User: The target is a DUF4279 domain-containing protein from Pseudomonas.

Target sequence: MTTTGEVYFAMYGDNFEPDEVTAYIGLTATEIFRKGPRSPDAPLRRNSCWSVSNGRIESDLIDVYEMSEALVTRLAPFAAKIVEAKQKFNLRCVFQTVLWIDQDEEAPMPAIGFGLPVIDFIHIVGATIDIDTYRN

Starting nanobody, numbered sequentially: QLQLVESGGGLVQAGGSLRLSCTASGSTNNMGWFRQGPGKEREFVAVINPSGTAAYYVDSVKGRFTISRDNAKNTLYLQMNSLKSEDTAVYYCAAILSYDELFNYWGKGTRVTVSS

Backbone model:
């Protein structure tokens, strides 16, 4: 199995319309979901979410420094609108990394870290950092 | 408990410059400027992080306004150049104490009037 990584930026709120956030920011979300039922058999969603991802990458050379820098390069032109939207819609921001790490002893480990431009962006938009790791 | 006091507003001709100041009564996290024009909702102008290494602006002021801070003086600045009539507003200093909060601390505002 190869290591897979994803970095995304998400905004959560108790009950907001994600399409209003898209309109306000001028950036289309990669994924949204809304508080409430999804289907008769699924658990209720307790919040709404607006998020942007550069997608999952499979590689022996996963580098979170590069992946996070690429995402911030895409998001930085919208940083002012993100700050405004967070305030207007009462949102929580999360800068998320998810890794599915190849357990082969010969497989290289991902490089995990954030450069100064990424750290500055995360701080200015008031995002928490969350890193989920899974054994693949 | 945190207090923010703005100064430096006034009357200026279009094309002119002003520098706004905001003195905080204590240490802060992110700080920002907001403004409210006649008959408009309050809008974001600029934000700066605690170290001053990152700043972001609303598009309408990019290249004309510069936000900065002097943490030794607990003072936030907004240098406003090439002022336009649409910049006429009451300018509010805002701050948070924890980076993940909404802006919860506000000054009383300082009035800027740009005449043609």
């Amino acid at each position: 199995m190869t290591t897979t990584g994803e970095v995304y930026f998400a905004m959560y709120g108790d009950n907001f319309e994600p399409d209003e956030v898209t309109a306000y920011i001028g950036l289309t979300a990669t994924e949204i979901f809304r508080k409430g039922p999804r289907s008769p058999d699924a658990p209720l969603r307790r919040n709404s979410c607006w998020s942007v991802s550069n997608g999952r990458i499979e590689s022996d050379l996963i580098d979170v420094y590069e992946m996070s820098e690429a995402l911030v390069t895409r998001l930085a032109p919208f940083a002012a609108k993100i700050v405004e939207a967070k305030q207007k819609f009462n949102l929580r921001c999360v800068f998320q990394t998810v890794l599915w790490i190849d357990q082969d002893e010969e497989a290289p480990m991902p490089a995990i870290g954030f450069g100064l431009p990424v750290i500055d962006f995360i701080h200015i938009v008031g995002a928490t950092i969350d890193i989920d790791t899974y054994r693949n | 408990q945190l207090q923010l006091v703005e100064s430096g507003g006034g009357l200026v001709q279009a094309g002119g410059s002003l520098r706004l100041s905001c003195t905080a009564s204590g240490s802060t996290n992110n700080m920002g400027w907001f403004r409210q024009g006649p008959g408009k909702e309050r809008e974001f102008v600029a934000v700066i992080n605690p170290s001053g290494t990152a700043a972001y602006y609303v598009d309408s002021v990019k290249g004309r306004f510069t936000i900065s801070r002097d943490n030794a003086k607990n003072t936030l600045y907004l240098q406003m150049n090439s002022l336009k009539s649409e910049d006429t507003a009451v300018y509010y200093c805002a701050a948070i104490l924890s980076y993940d909060e909404l802006f919860n601390y506000w000054g009383k505002g300082t009035r800027v009037t740009v005449s043609s």

All structures and outcomes here are computed, so the verdicts reflect predictions rather than measured affinities.

The first trial changes the binder's D to Y at position 100 and L to N at position 102. What happens?

Advisor: The pair is predicted to boost binding. In CDR3, Y100 keeps a backbone hydrogen bond to target K86 and adds packing against T128. L102 only rested against target K86, Q87 and N90, whereas N102 hydrogen-bonds to K86 and N90. An amide plausibly suits this polar helix end, though the trial cannot divide the credit. Both substitutions enter the parent sequence, the best design so far.

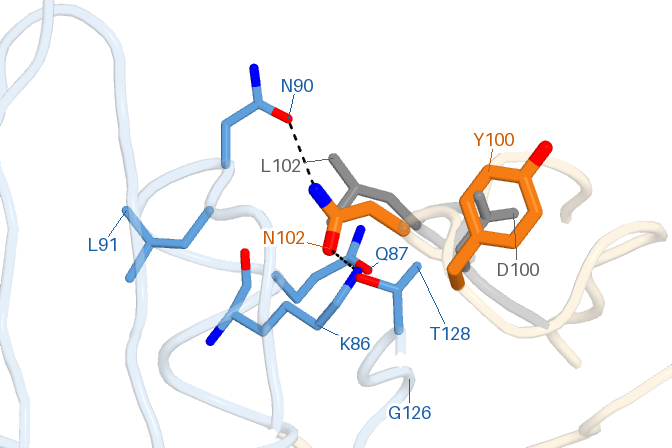
D to Y at position 100 and L to N at position 102, with old side chains gray, new ones orange, and target residues including K86, N90 and T128 blue. In every panel, a dashed line is a polar contact in that particular model; only those that persist from model to model count as bonds in the text.

User: What about Y to T at position 99?

Advisor: This is a poorer predicted binder. Y99 lies against target H123, G126 and A127 and hydrogen-bonds to the A127 backbone. T99 gains a bond to H123 but seems too short to reach A127, and binder N30 loses a bond to H123.

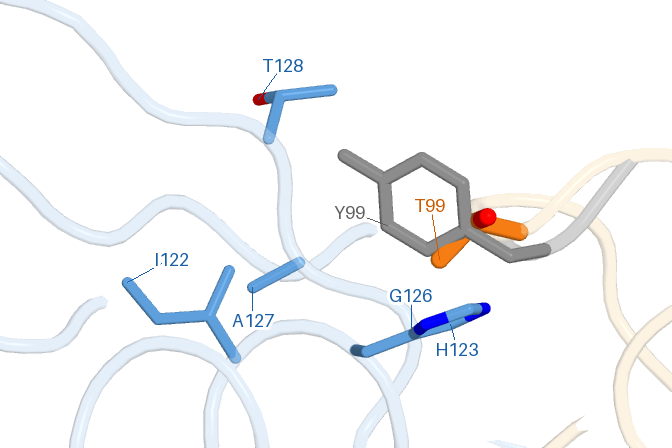
Y to T at position 99, near target H123, G126 and A127.

User: And Y to L at position 56?

Advisor: The substitution is predicted to boost binding and joins the parent sequence. At this site just past CDR2, both side chains touch target A79, A80 and I124. Leucine may fit this nonpolar helical patch more comfortably, although the shared contacts do not explain the gain. Elsewhere, binder N102 adds a hydrogen bond to the backbone of target L91.

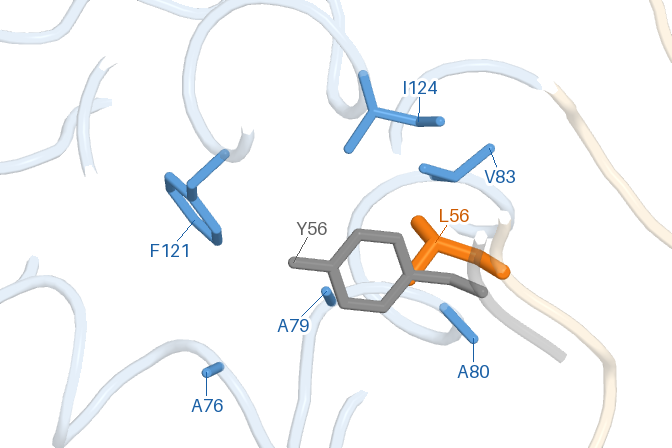
Y to L at position 56, beside target A79, A80 and I124.

User: What if we change Y back to D at position 100?

Advisor: That is predicted to diminish binding. D100 still contacts target K86 and T128, but binder N30 and Y99 each lose a hydrogen bond, and L56 loses touch with target A80. Tyrosine may therefore help by steadying the wider interface.

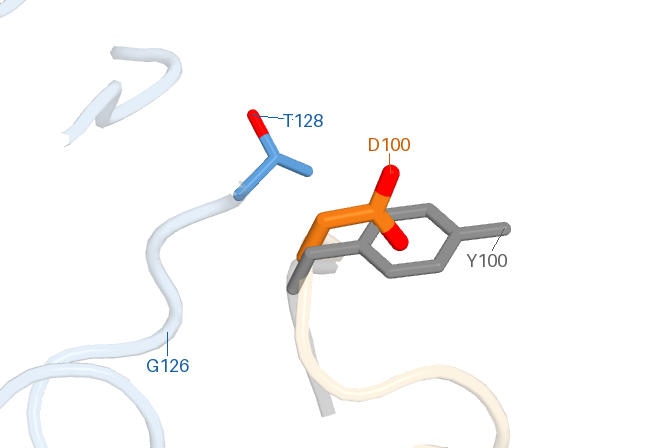
Y to D at position 100, with target G126 and T128.

User: How do I to W at position 48 and N to V at position 49 fare?

Advisor: They make a much poorer predicted binder. Both original CDR2 residues only graze the target. V49 now packs against target H123 and I124, while W48 finds no lasting contact. Binder E43 also comes near target E84, so repulsion or tryptophan's bulk could be responsible.

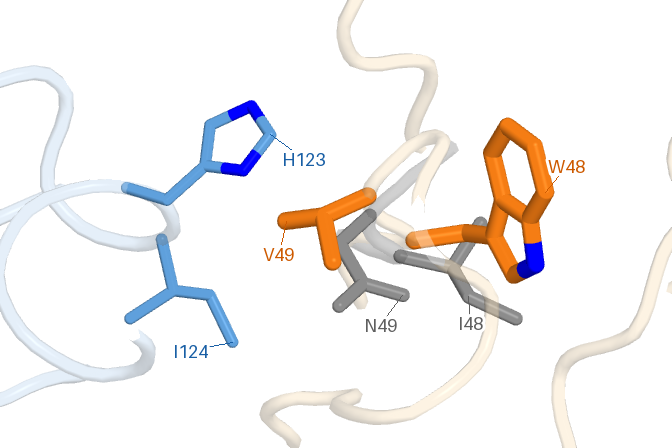
I to W at position 48 and N to V at position 49, near target H123 and I124.

User: What does Y to L at position 99 do?

Advisor: It is predicted to diminish binding. Leucine retains contact with target H123 and G126 but, like threonine, gives up A127 and costs binder N30 a bond to H123. Tyrosine's length and hydroxyl probably both matter.

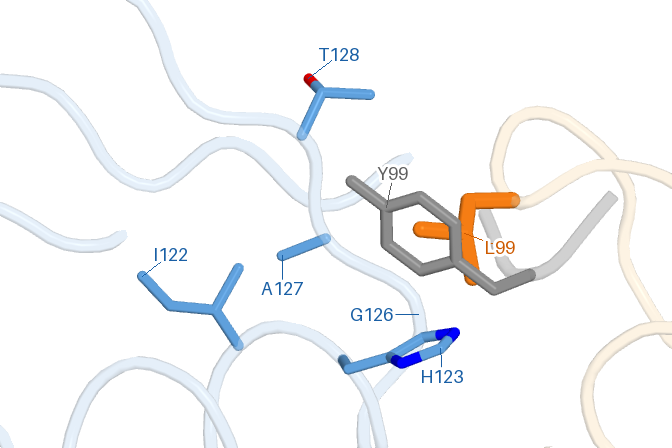
Y to L at position 99, beside target H123, G126 and A127.

User: And N to W at position 102?

Advisor: The result is a far poorer predicted binder. N102 hydrogen-bonds to target K86, N90 and the L91 backbone. The variant cannot be placed reliably, so its contacts are unknown, but a bulky indole seems unlikely to reproduce that network.

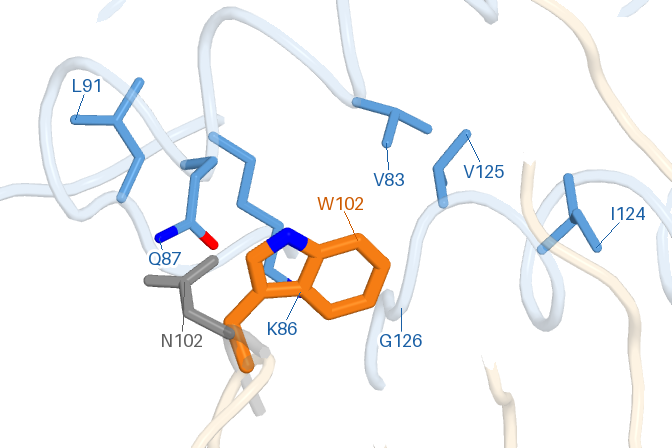
N to W at position 102, with target K86, Q87 and L91.

User: Suppose we combine L to Y at position 56 with N to L at position 102?

Advisor: Together they are predicted to diminish binding sharply. Y56 touches the same target residues as leucine, while L102 offers only packing where asparagine made hydrogen bonds. Losing those bonds probably adds to the disadvantage already seen for Y56.

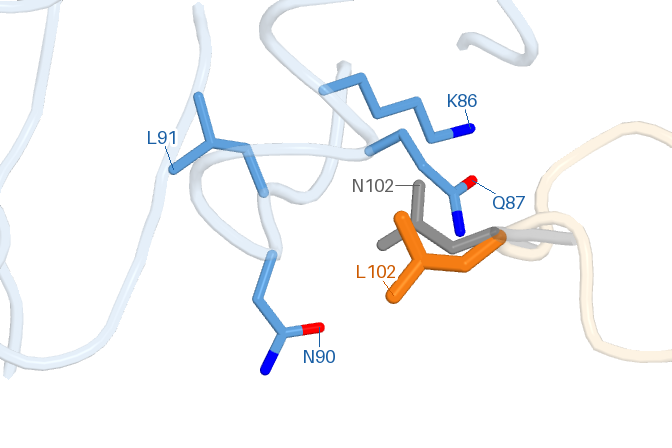
N to L at position 102, near target K86, Q87, N90 and L91.

User: What about A to V at position 54?

Advisor: This gives a better predicted binder. In CDR2, A54 hardly reaches target I124, whereas valine packs against both D120 and I124. Its two extra methyl groups appear to fill space along that helix. V54 is carried into the parent sequence.

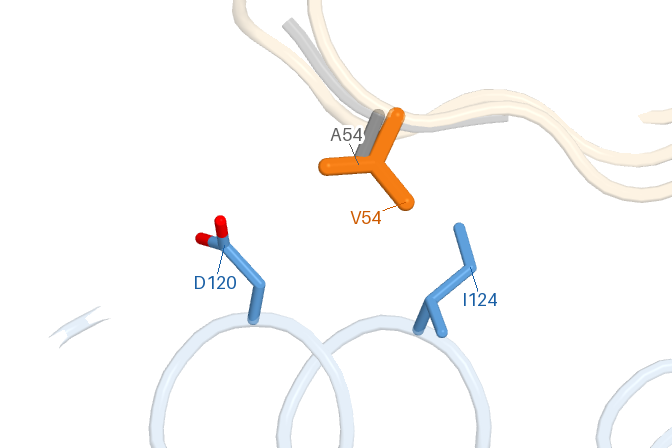
A to V at position 54, beside target D120 and I124.

User: How about V to L at position 47 with P to S at position 50?

Advisor: That variant is a much poorer predicted binder. L47 keeps target I124 and adds V83, but binder F44 loses V83 and L56 loses A80. S50 only brushes target H123, where proline sat snugly. Crowding by leucine or a looser CDR2 could explain the drop.

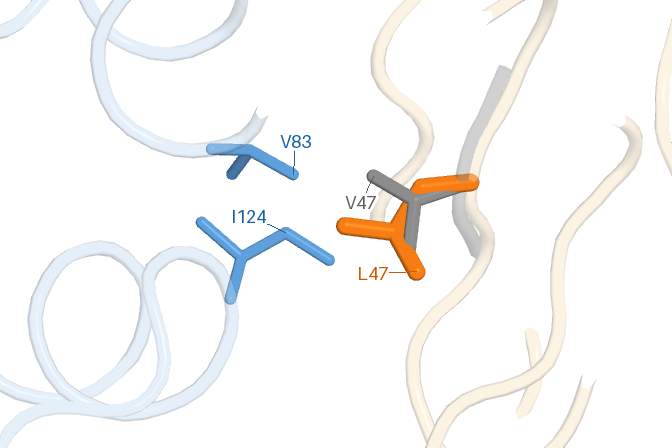
V to L at position 47, with target V83 and I124.

User: And L to Y at position 56 with Y to D at position 100?

Advisor: These are predicted to diminish binding greatly. Y56 keeps the same neighbors, but D100 loses target T128, and binder N30, E101 and N102 each lose a hydrogen bond. Both residues were individually disfavored earlier, so their costs may accumulate.

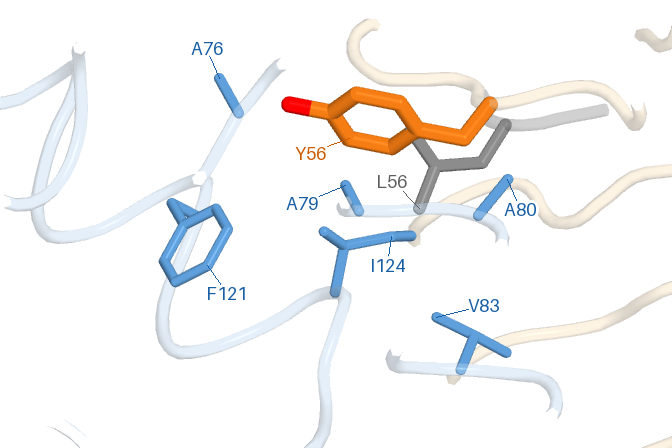
L to Y at position 56, near target A79, A80 and I124.

User: What happens with I to Y at position 48?

Advisor: A far poorer predicted binder results. Either residue scarcely meets target I124, although binder N30 loses a bond to target H123. Direct contacts explain little. Considering the earlier W48 variant too, a large ring here may disturb the nanobody's own packing.

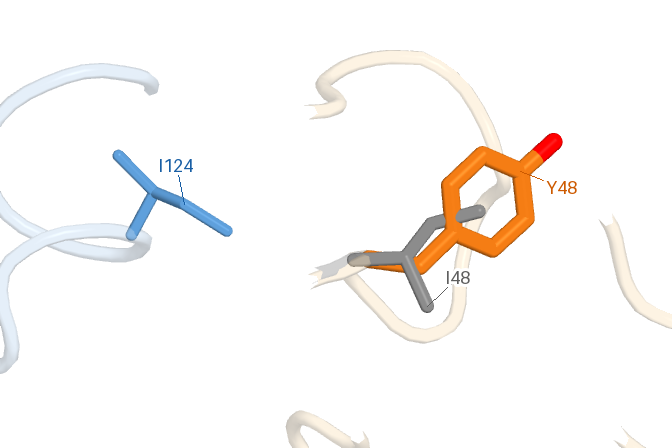
I to Y at position 48, with target I124.

User: What of N to S at position 49 plus N to D at position 102?

Advisor: The combination is predicted to diminish binding severely, and no dependable bound arrangement emerges. N49 had only marginal contact, while N102 made several hydrogen bonds. Aspartate lacks the amide's hydrogen-bond donor, which may matter, but serine's contribution cannot be separated.

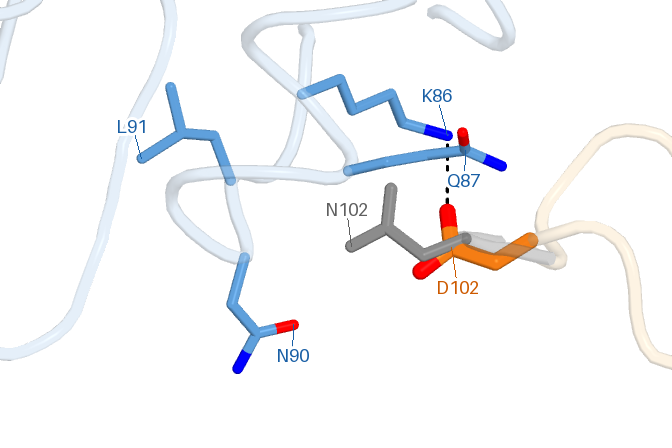
N to D at position 102, beside target K86, N90 and L91.

User: And N to Y at position 29?

Advisor: It makes a much poorer predicted binder. N29 in CDR1 hydrogen-bonds to target H123, while tyrosine has no stable partner. Binder N30 also loses a bond to H123, and Y99 loses target A127, suggesting that the ring unsettles this whole corner.

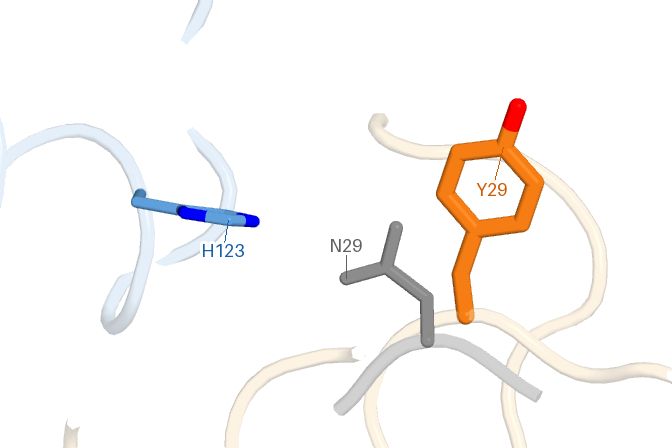
N to Y at position 29, near target H123.

User: How do L to K at position 56 and Y to H at position 100 compare with the parent sequence?

Advisor: They are predicted to diminish binding substantially. The variant's placement is too uncertain to assign contacts. Lysine would bring charge to the nonpolar patch that L56 covers, and histidine might not replace Y100 against target T128, so either could contribute.

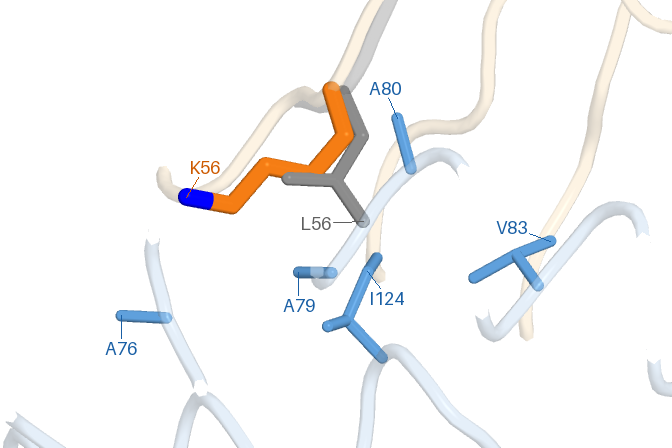
L to K at position 56, with target A79, A80 and I124.

User: What about F to T at position 103?

Advisor: This is a far poorer predicted binder. F103 packs against target Q87 and hydrogen-bonds to it through the backbone, while the threonine variant has no trustworthy placement. The ring may both cover Q87 and support the shape of CDR3.

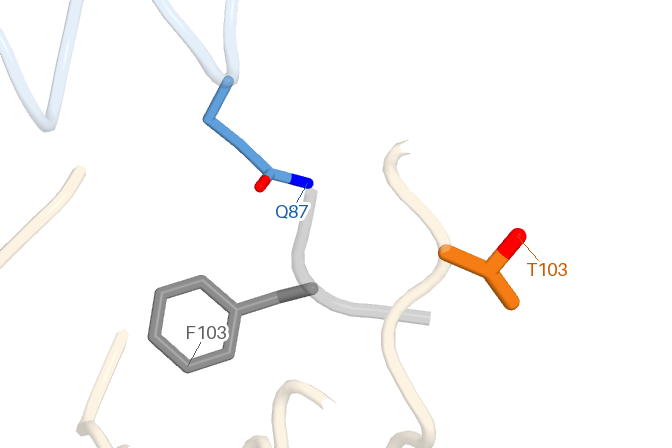
F to T at position 103 near target Q87, with the variant overlaid on the parent sequence's pose.

User: And L to Y at position 56 alone?

Advisor: It is predicted to diminish binding, so L56 stays. Both residues touch target A79, A80 and I124, leaving the cause unclear, but the preference for leucine holds with V54 present.

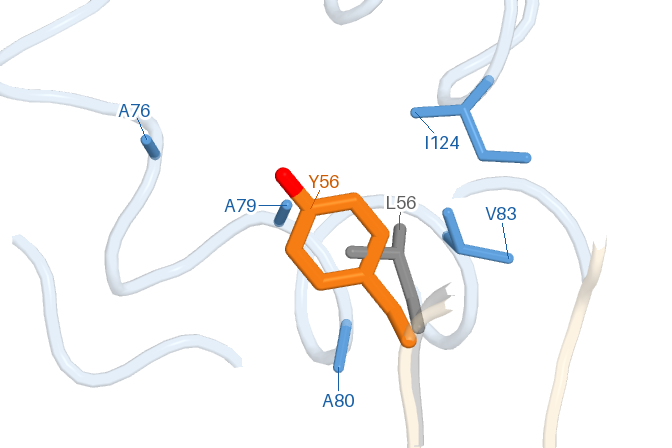
L to Y at position 56, beside target A79, A80 and I124.

User: Which design comes out best, and what does this target want?

Advisor: The best carries V54, L56, Y100 and N102 and is a far better predicted binder than the start, with a confidently modelled interface.

Final sequence: QLQLVESGGGLVQAGGSLRLSCTASGSTNNMGWFRQGPGKEREFVAVINPSGTVALYVDSVKGRFTISRDNAKNTLYLQMNSLKSEDTAVYYCAAILSYYENFNYWGKGTRVTVSS

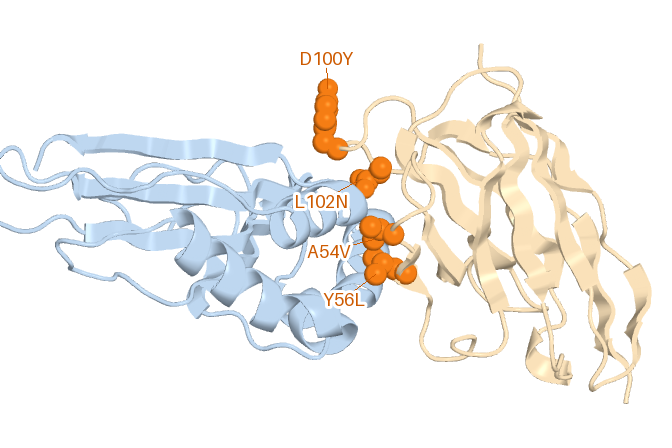
The whole final complex, with the target pale blue, the binder pale orange and side chains that differ from the start as orange spheres.

The predictions favor moderately sized aliphatic side chains against the target's helices: binder V54 on D120 and I124, and L56 on A79, A80 and I124, supported by F44 and V47. Around target H123, they favor the binder's small amides N29 and N30, alongside P50. In CDR3, they favor tyrosines at 99 and 100 to reach target A127 and T128, asparagine at 102 to bond with K86, N90 and L91, and phenylalanine at 103 against Q87.

They disfavor large aromatic rings at binder positions 29, 48, 56 and 102, smaller replacements at 99 and 103, and aspartate at 100. Charge at 56 or 102 also looks unfavorable, though that evidence comes only from paired substitutions.